# Side-chain swaps in a minibinder against a Finegoldia magna nitroreductase domain protein

The target is a nitroreductase domain-containing protein from Finegoldia magna, of which the sequence below may be a single domain. The binding site combines an exposed strand edge with a neighboring helix. All structures and binding changes described here are computed, and none is confirmed by measurement.

Target sequence: MNKQDNIIVAISDDSTMDNLLNAIRKHLNNDCYNGFYNCKNMILLLSPSDNRNRKFDCGCIMQNMMLKACELNVANVWINQFYDSYNSEPIREFLKSLDIDSKYEITCALALGYSDEQPKNKPNKFITKFI

Starting binder, 71 residues: SEIPDILIWLLFFAILDEIADKDDDKEAIKDQIDFFEEEFKKGNPELAKELFEEVASTIKEKFGIFIKLIN

In the starting model, the binder's first helix lies against target residues including Ile43, Met65, Ala69 and Leu112, while its second helix reaches target Lys68 and Leu72. Its C-terminal strand pairs with the target backbone from Asn6 to Asp13. Each variant is built on, and compared with, the baseline, meaning the best design so far.

## 1. Leucine 7 to isoleucine and isoleucine 65 to serine

After the swaps of binder leucine 7 to isoleucine and isoleucine 65 to serine, predicted affinity is lower, and both are dropped. Leu7 sits in the first helix against target Asn41, Ile43 and Leu112, and Ile65 in the strand against target Asn6 and Ile8. The variant cannot be placed reliably on the target. Isoleucine branches closer to the backbone and serine gives up nonpolar surface, so either could disturb the fit.

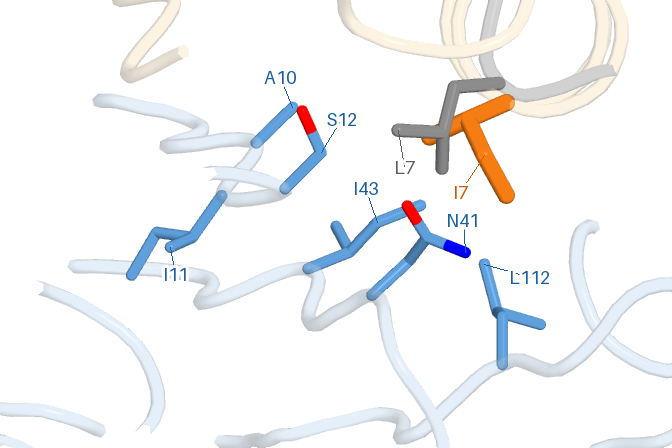
Binder leucine 7 to isoleucine near target Asn41, Ile43 and Leu112, with the old side chain gray, the new one orange and target residues blue. Throughout, dashed lines are the polar contacts of just the one model drawn; a bond that most other predictions lack is treated as absent in the text.

## 2. Alanine 14 to glycine and phenylalanine 63 to tyrosine

Introducing binder alanine 14 to glycine and phenylalanine 63 to tyrosine brings a large predicted improvement, and this variant becomes the baseline. In the first helix, Ala14 rests on target Asn64 and Met65, whereas Gly14 forms a backbone hydrogen bond to Asn64. In the third helix, Phe63 has no consistent partner, whereas Tyr63 makes a backbone hydrogen bond with target Arg54.

Binder Ile15 and Glu18 also gain contact with target Ile61 and Cys60, respectively, although Glu18 approaches the like-charged target Asp57. Losing a methyl group may let the helix settle closer, but neither swap is tested alone.

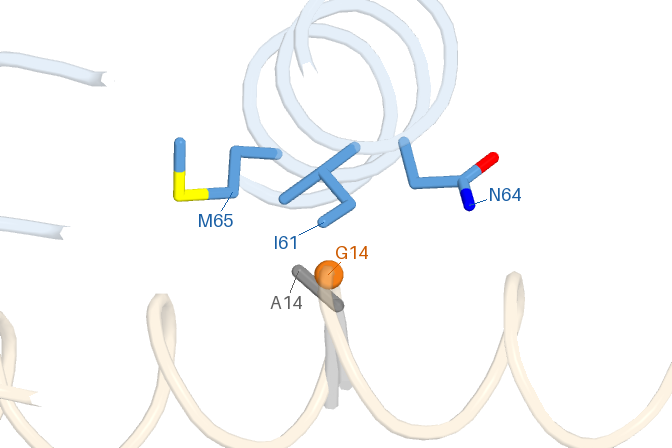
Binder alanine 14 to glycine, with target Ile61, Asn64 and Met65.

## 3. Phenylalanine 13 to methionine

Against the target, the phenylalanine 13 to methionine variant is predicted to perform far worse than the baseline, so phenylalanine stays. Both side chains reach from the first helix to target Lys68, but binder Ile15 loses target Ile61 and binder Asp17 loses target Asn64. A rigid ring against lysine's hydrocarbon stem may seat the helix better than a flexible chain does.

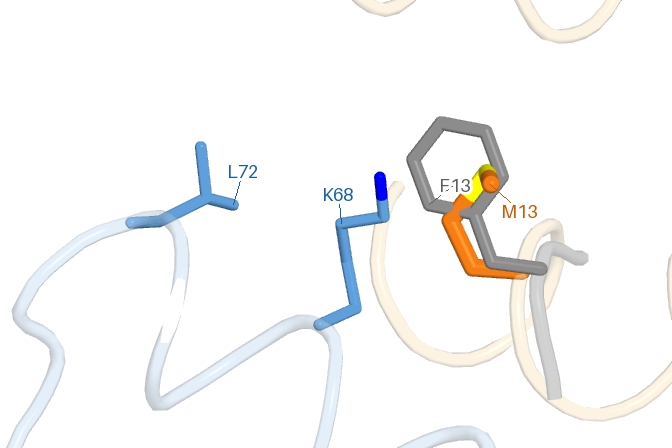
Binder phenylalanine 13 to methionine, with target Lys68 and Leu72.

## 4. Glutamate 37 to alanine

For binder glutamate 37 to alanine, computed binding deteriorates sharply, and the swap is discarded. Glu37, in the second helix, forms a salt bridge with target Lys68, while Ala37 makes no lasting contact. Binder Leu11 gains target Ile8, but the Gly14 hydrogen bond and the contacts with target Cys60 and Ile61 disappear. The salt bridge appears to be worth more than any repulsion between Glu37 and nearby target Glu71.

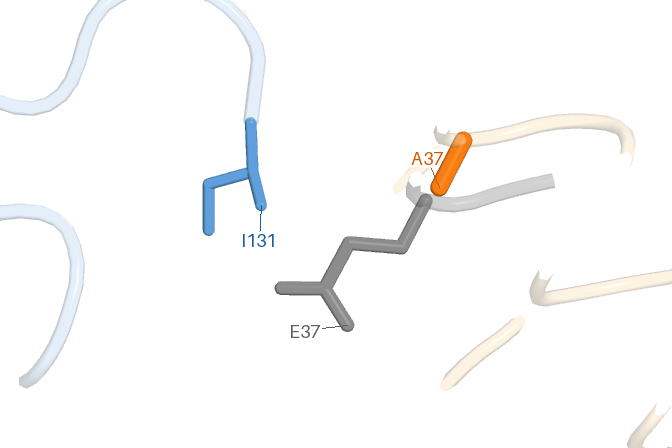
Binder glutamate 37 to alanine, with the old binder laid onto the new pose and target Ile131 drawn.

## 5. Aspartate 17 to glutamine

The aspartate 17 to glutamine variant is expected to bind more avidly than the baseline and replaces it. Both residues lie in the first helix against target Asn64, so the contacts do not explain the gain. Glutamine is neutral, which may lower the cost of shedding water at the interface, and it generally suits a helix better than aspartate.

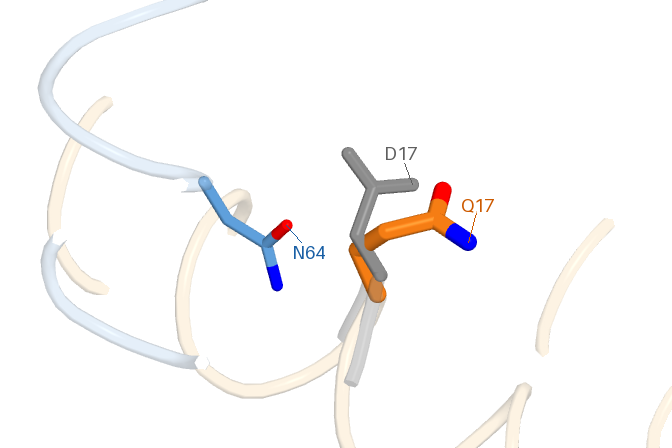
Binder aspartate 17 to glutamine, with target Asn64.

## 6. Isoleucine 3 to leucine

After binder isoleucine 3 is changed to leucine, modelled affinity is lower, and the baseline stands. Either residue, in the N-terminal loop, only grazes target Ala10 and Ser12. However, binder Ile6 loses target Tyr114, suggesting that side-chain shape in this loop helps position the start of the helix.

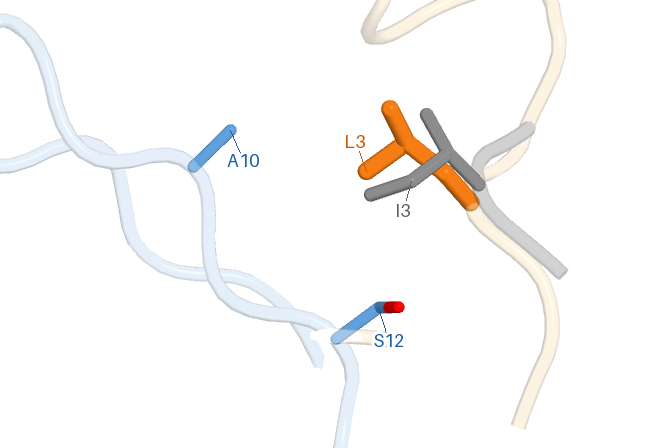
Binder isoleucine 3 to leucine, with target Ala10 and Ser12.

## 7. Glutamate 61 to lysine and leucine 69 to proline

If binder glutamate 61 to lysine and leucine 69 to proline are introduced, the prediction is severe impairment, so neither is kept. Position 61, in the third helix, has no regular target partner either way, and strand position 69 keeps its marginal contact with target Ala10. The binder shifts, and its Ile6 leaves target Tyr114. Proline could distort the pairing strand, although the charge reversal may also contribute.

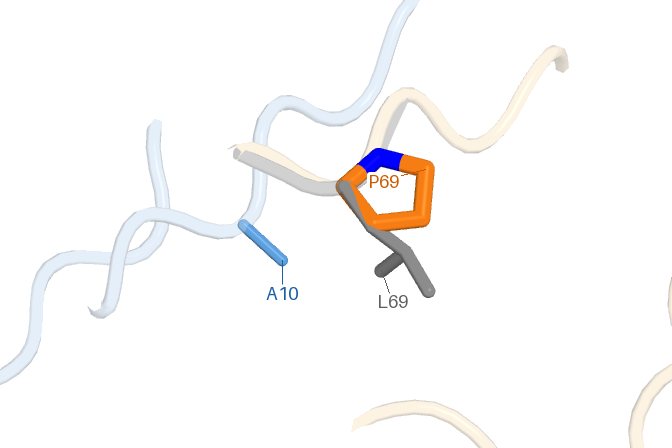
Binder leucine 69 to proline, with target Ala10.

## 8. Asparagine 71 to arginine

The asparagine 71 to arginine variant performs on par with the baseline in the predictions and is not adopted. At the binder's C-terminus, Asn71 brushes target Ser12 and Asp13, and Arg71 brushes only Asp13, forming no salt bridge. Binder Ile70 loses its backbone hydrogen bond to Asp13, so this end of the pairing seems forgiving.

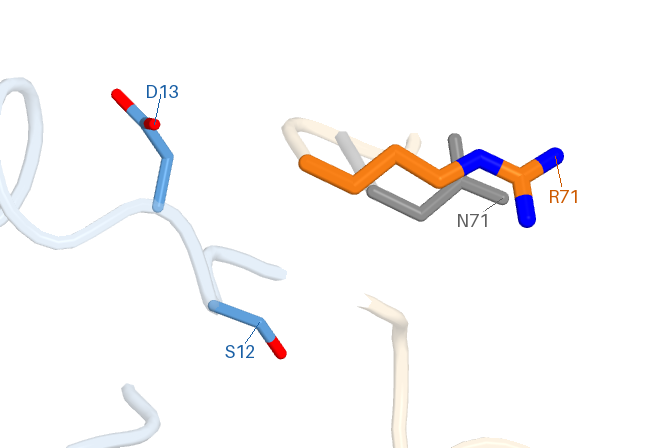
Binder asparagine 71 to arginine, with target Ser12 and Asp13.

## 9. Tryptophan 9 to phenylalanine and lysine 68 to isoleucine

With binder tryptophan 9 to phenylalanine and lysine 68 to isoleucine, predicted binding deteriorates, and both are set aside. In the first helix, Phe9 presses against target Lys68 and Leu72, which Trp9 only skims. In the strand, Ile68 retains the backbone pairing and lies against target Ile7, Val9 and Ile100, but lacks the lysine's hydrogen bond to the backbone of target Leu98. Binder Ile70 gains target Val9 and Leu98 while losing its bond to Asp13. The added packing may not repay the lost hydrogen bonds, though the two swaps cannot be separated.

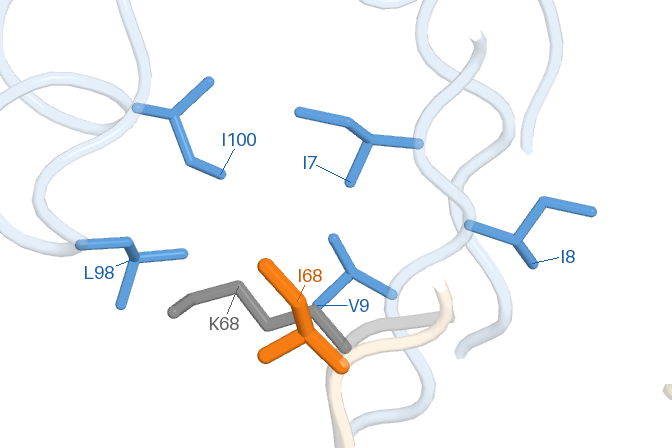
Binder lysine 68 to isoleucine, with target Ile7, Val9, Leu98 and Ile100.

## 10. Tryptophan 9 to phenylalanine and lysine 22 to arginine

The variant combining tryptophan 9 to phenylalanine with lysine 22 to arginine is expected to bind far less avidly and is not retained. Phe9 again meets target Lys68 and Leu72. Arg22, in the first helix, preserves the salt bridge to target Asp57 and adds contact with target Met1. The binder moves, gaining hydrogen bonds to target Lys3 and Asp5 but losing the Ile6 contact with target Tyr114 and the Ile70 bond to target Asp13. Phe9 is common to two variants that fare worse, which casts suspicion on it without isolating it.

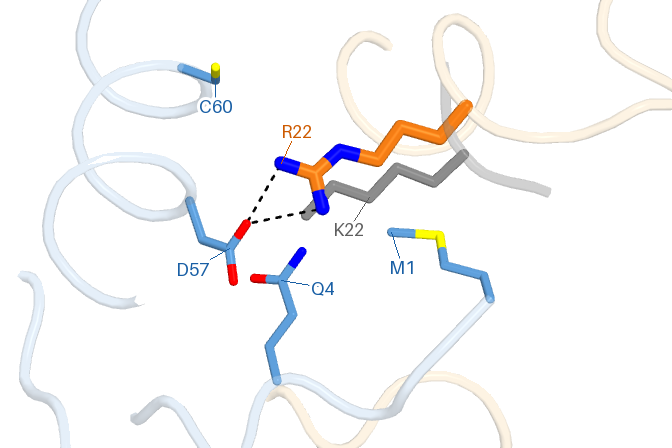
Binder lysine 22 to arginine, with target Met1, Asp57 and Cys60.

## 11. Glutamate 2 to aspartate

After binder glutamate 2 is shortened to aspartate, computed affinity is about the same, and the baseline is unchanged. Both residues carry the same charge and make only glancing contact with target Ser12 from the N-terminal loop, so length probably matters little here.

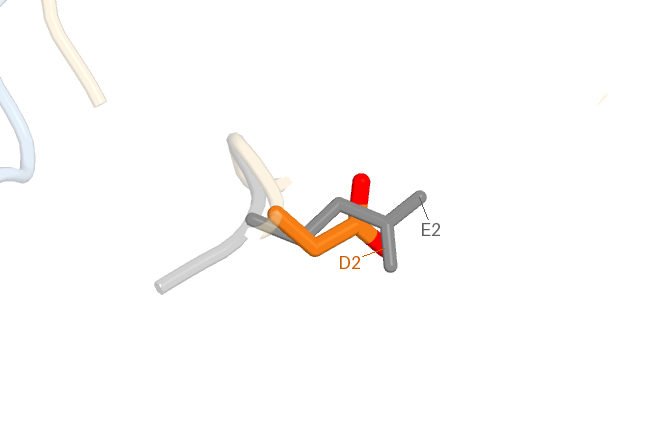
Binder glutamate 2 to aspartate, with no target residue close enough to be drawn.

## 12. Isoleucine 15 to leucine

Introducing binder isoleucine 15 to leucine causes a large predicted impairment, so isoleucine remains. From the first helix, Ile15 contacts target Ile8, while Leu15 reaches both Ile8 and Ile61. Binder Pro4 gains target Ser12, but Gly14 loses its bond to target Asn64 and Glu18 leaves target Cys60. Leucine's different branching may hold this stretch of helix away from the target.

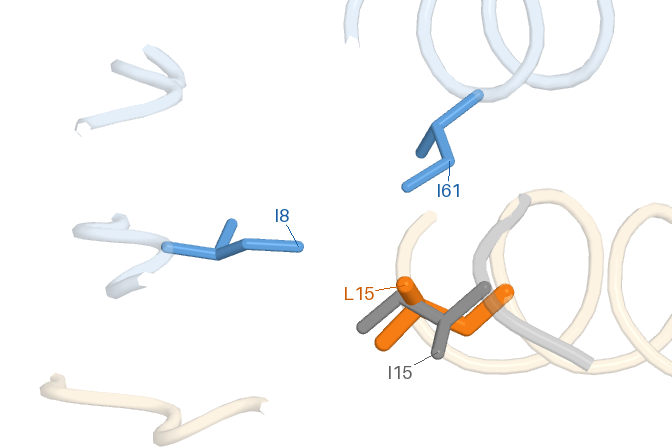
Binder isoleucine 15 to leucine, with target Ile8 and Ile61.

## 13. Leucine 69 to tyrosine

Against the target, the leucine 69 to tyrosine variant is predicted to perform worse than the baseline and is dropped. Tyr69 makes fuller contact from the strand with target Ala10 than Leu69 does, and binder Ile70 gains target Leu98. These added contacts do not explain the decline.

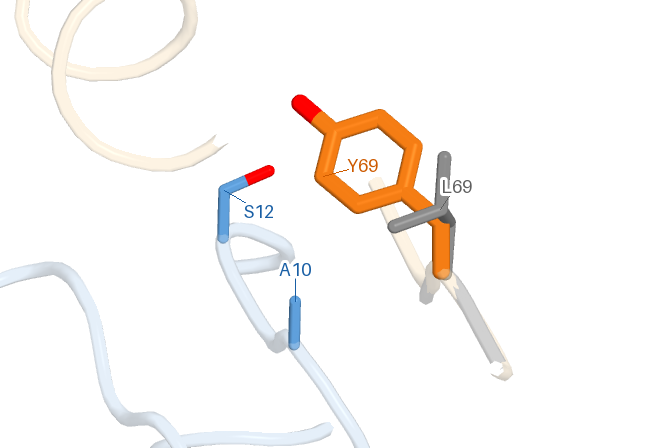
Binder leucine 69 to tyrosine, with target Ala10 and Ser12.

## 14. Leucine 10 to aspartate

For binder leucine 10 to aspartate, predicted binding deteriorates greatly, and leucine is kept. Leu10 projects from the first helix onto target Lys68, Ala69 and Leu112, whereas the Asp10 variant yields no dependable binding arrangement. A short, charged side chain probably cannot fill this largely nonpolar patch and would be costly to bury.

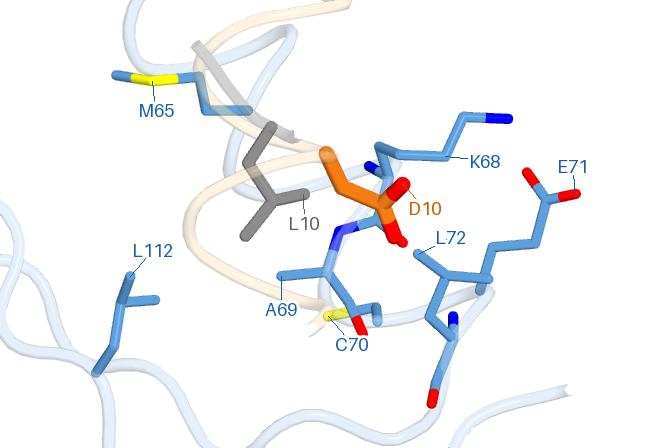
Binder leucine 10 to aspartate, with the variant laid onto the earlier design's pose near target Lys68, Ala69 and Leu112.

## 15. Isoleucine 70 to threonine

The isoleucine 70 to threonine variant is expected to bind about as well as the baseline and is not carried forward. At the end of the strand, Thr70 keeps the packing against target Ile11 and Thr16 and the backbone pairing with Ala10. It loses the pairing with target Ser12 and Asp13 but makes other hydrogen bonds to Ala10 and Asp13, which may compensate.

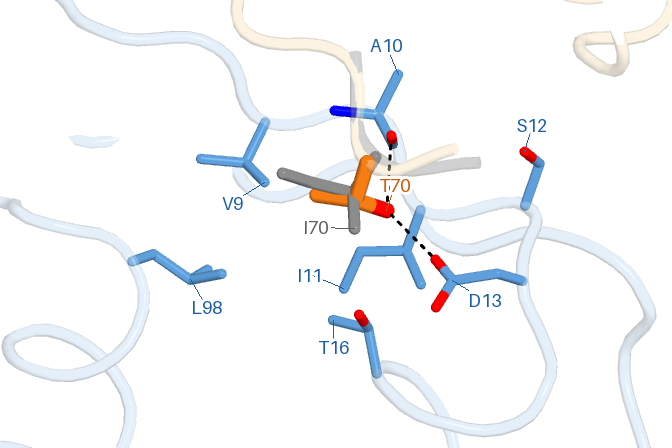
Binder isoleucine 70 to threonine, with target Ala10, Ile11, Asp13 and Thr16.

## 16. Leucine 10 to phenylalanine and phenylalanine 13 to glutamine

After the swaps of binder leucine 10 to phenylalanine and phenylalanine 13 to glutamine, modelled affinity is much lower, and neither is adopted. Phe10 contacts target Leu72 instead of Lys68, Ala69 and Leu112. Gln13 scarcely reaches target Lys68, whereas Phe13 covers both it and Asn64. The binder is displaced: its Leu7 trades target Ile43 for Tyr114, and Gly14 loses its hydrogen bond. Excess bulk at position 10, loss of the ring at 13, or both may unseat the helix.

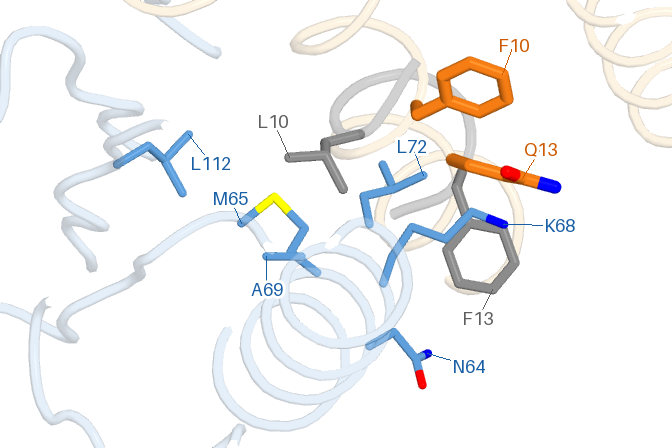
Binder leucine 10 to phenylalanine and phenylalanine 13 to glutamine, with target Asn64, Lys68, Ala69, Leu72 and Leu112.

## What the target favors

The best design overall is variant 5, which carries Gly14, Gln17 and Tyr63. It is predicted to bind far better than the starting design, with a confidently modelled interface.

Final binder: SEIPDILIWLLFFGILQEIADKDDDKEAIKDQIDFFEEEFKKGNPELAKELFEEVASTIKEKYGIFIKLIN

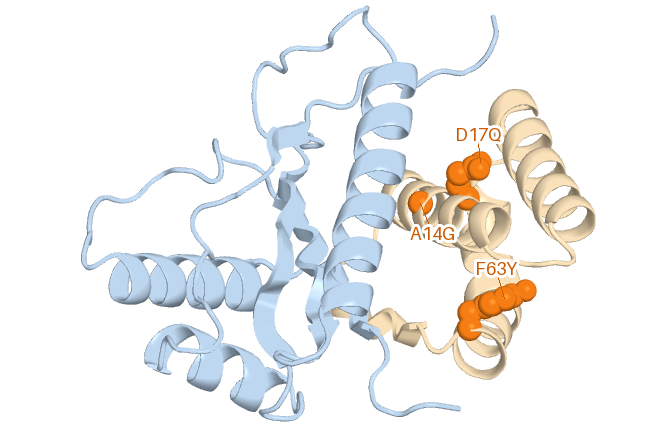
The final complex, with the target pale blue, the binder pale orange and side chains that differ from the start shown as orange spheres.

The predictions favor a closely seated first helix with precisely shaped nonpolar side chains: Leu10 against target Ala69 and Leu112, an aromatic Phe13 against target Lys68, and Ile15 against target Ile8. Binder Ile6, Leu7 and Leu11 extend this surface. Neutral glutamine is preferred to aspartate at position 17. Gly14 and Tyr63 are supported only as a pair, and Tyr63 shows no steady target contact in the final model.

The models also favor an acidic residue at binder position 37, opposite target Lys68, and they retain a salt bridge from binder Lys22 to target Asp57. Backbone pairing through binder Gly64, Phe66, Lys68 and Ile70 holds the target's strand edge. Positions 2, 70 and 71 tolerate the swaps tried.

The predictions argue against a negative charge at position 10, losing the ring at 13 or the acid at 37, leucine at 3 or 15, and tyrosine at 69. Proline at 69 and phenylalanine at 9 are suspect but are tested only alongside other swaps. Added local contacts are not enough in these models, particularly when they come at the expense of the helix's fit against target Asn64 and Tyr114.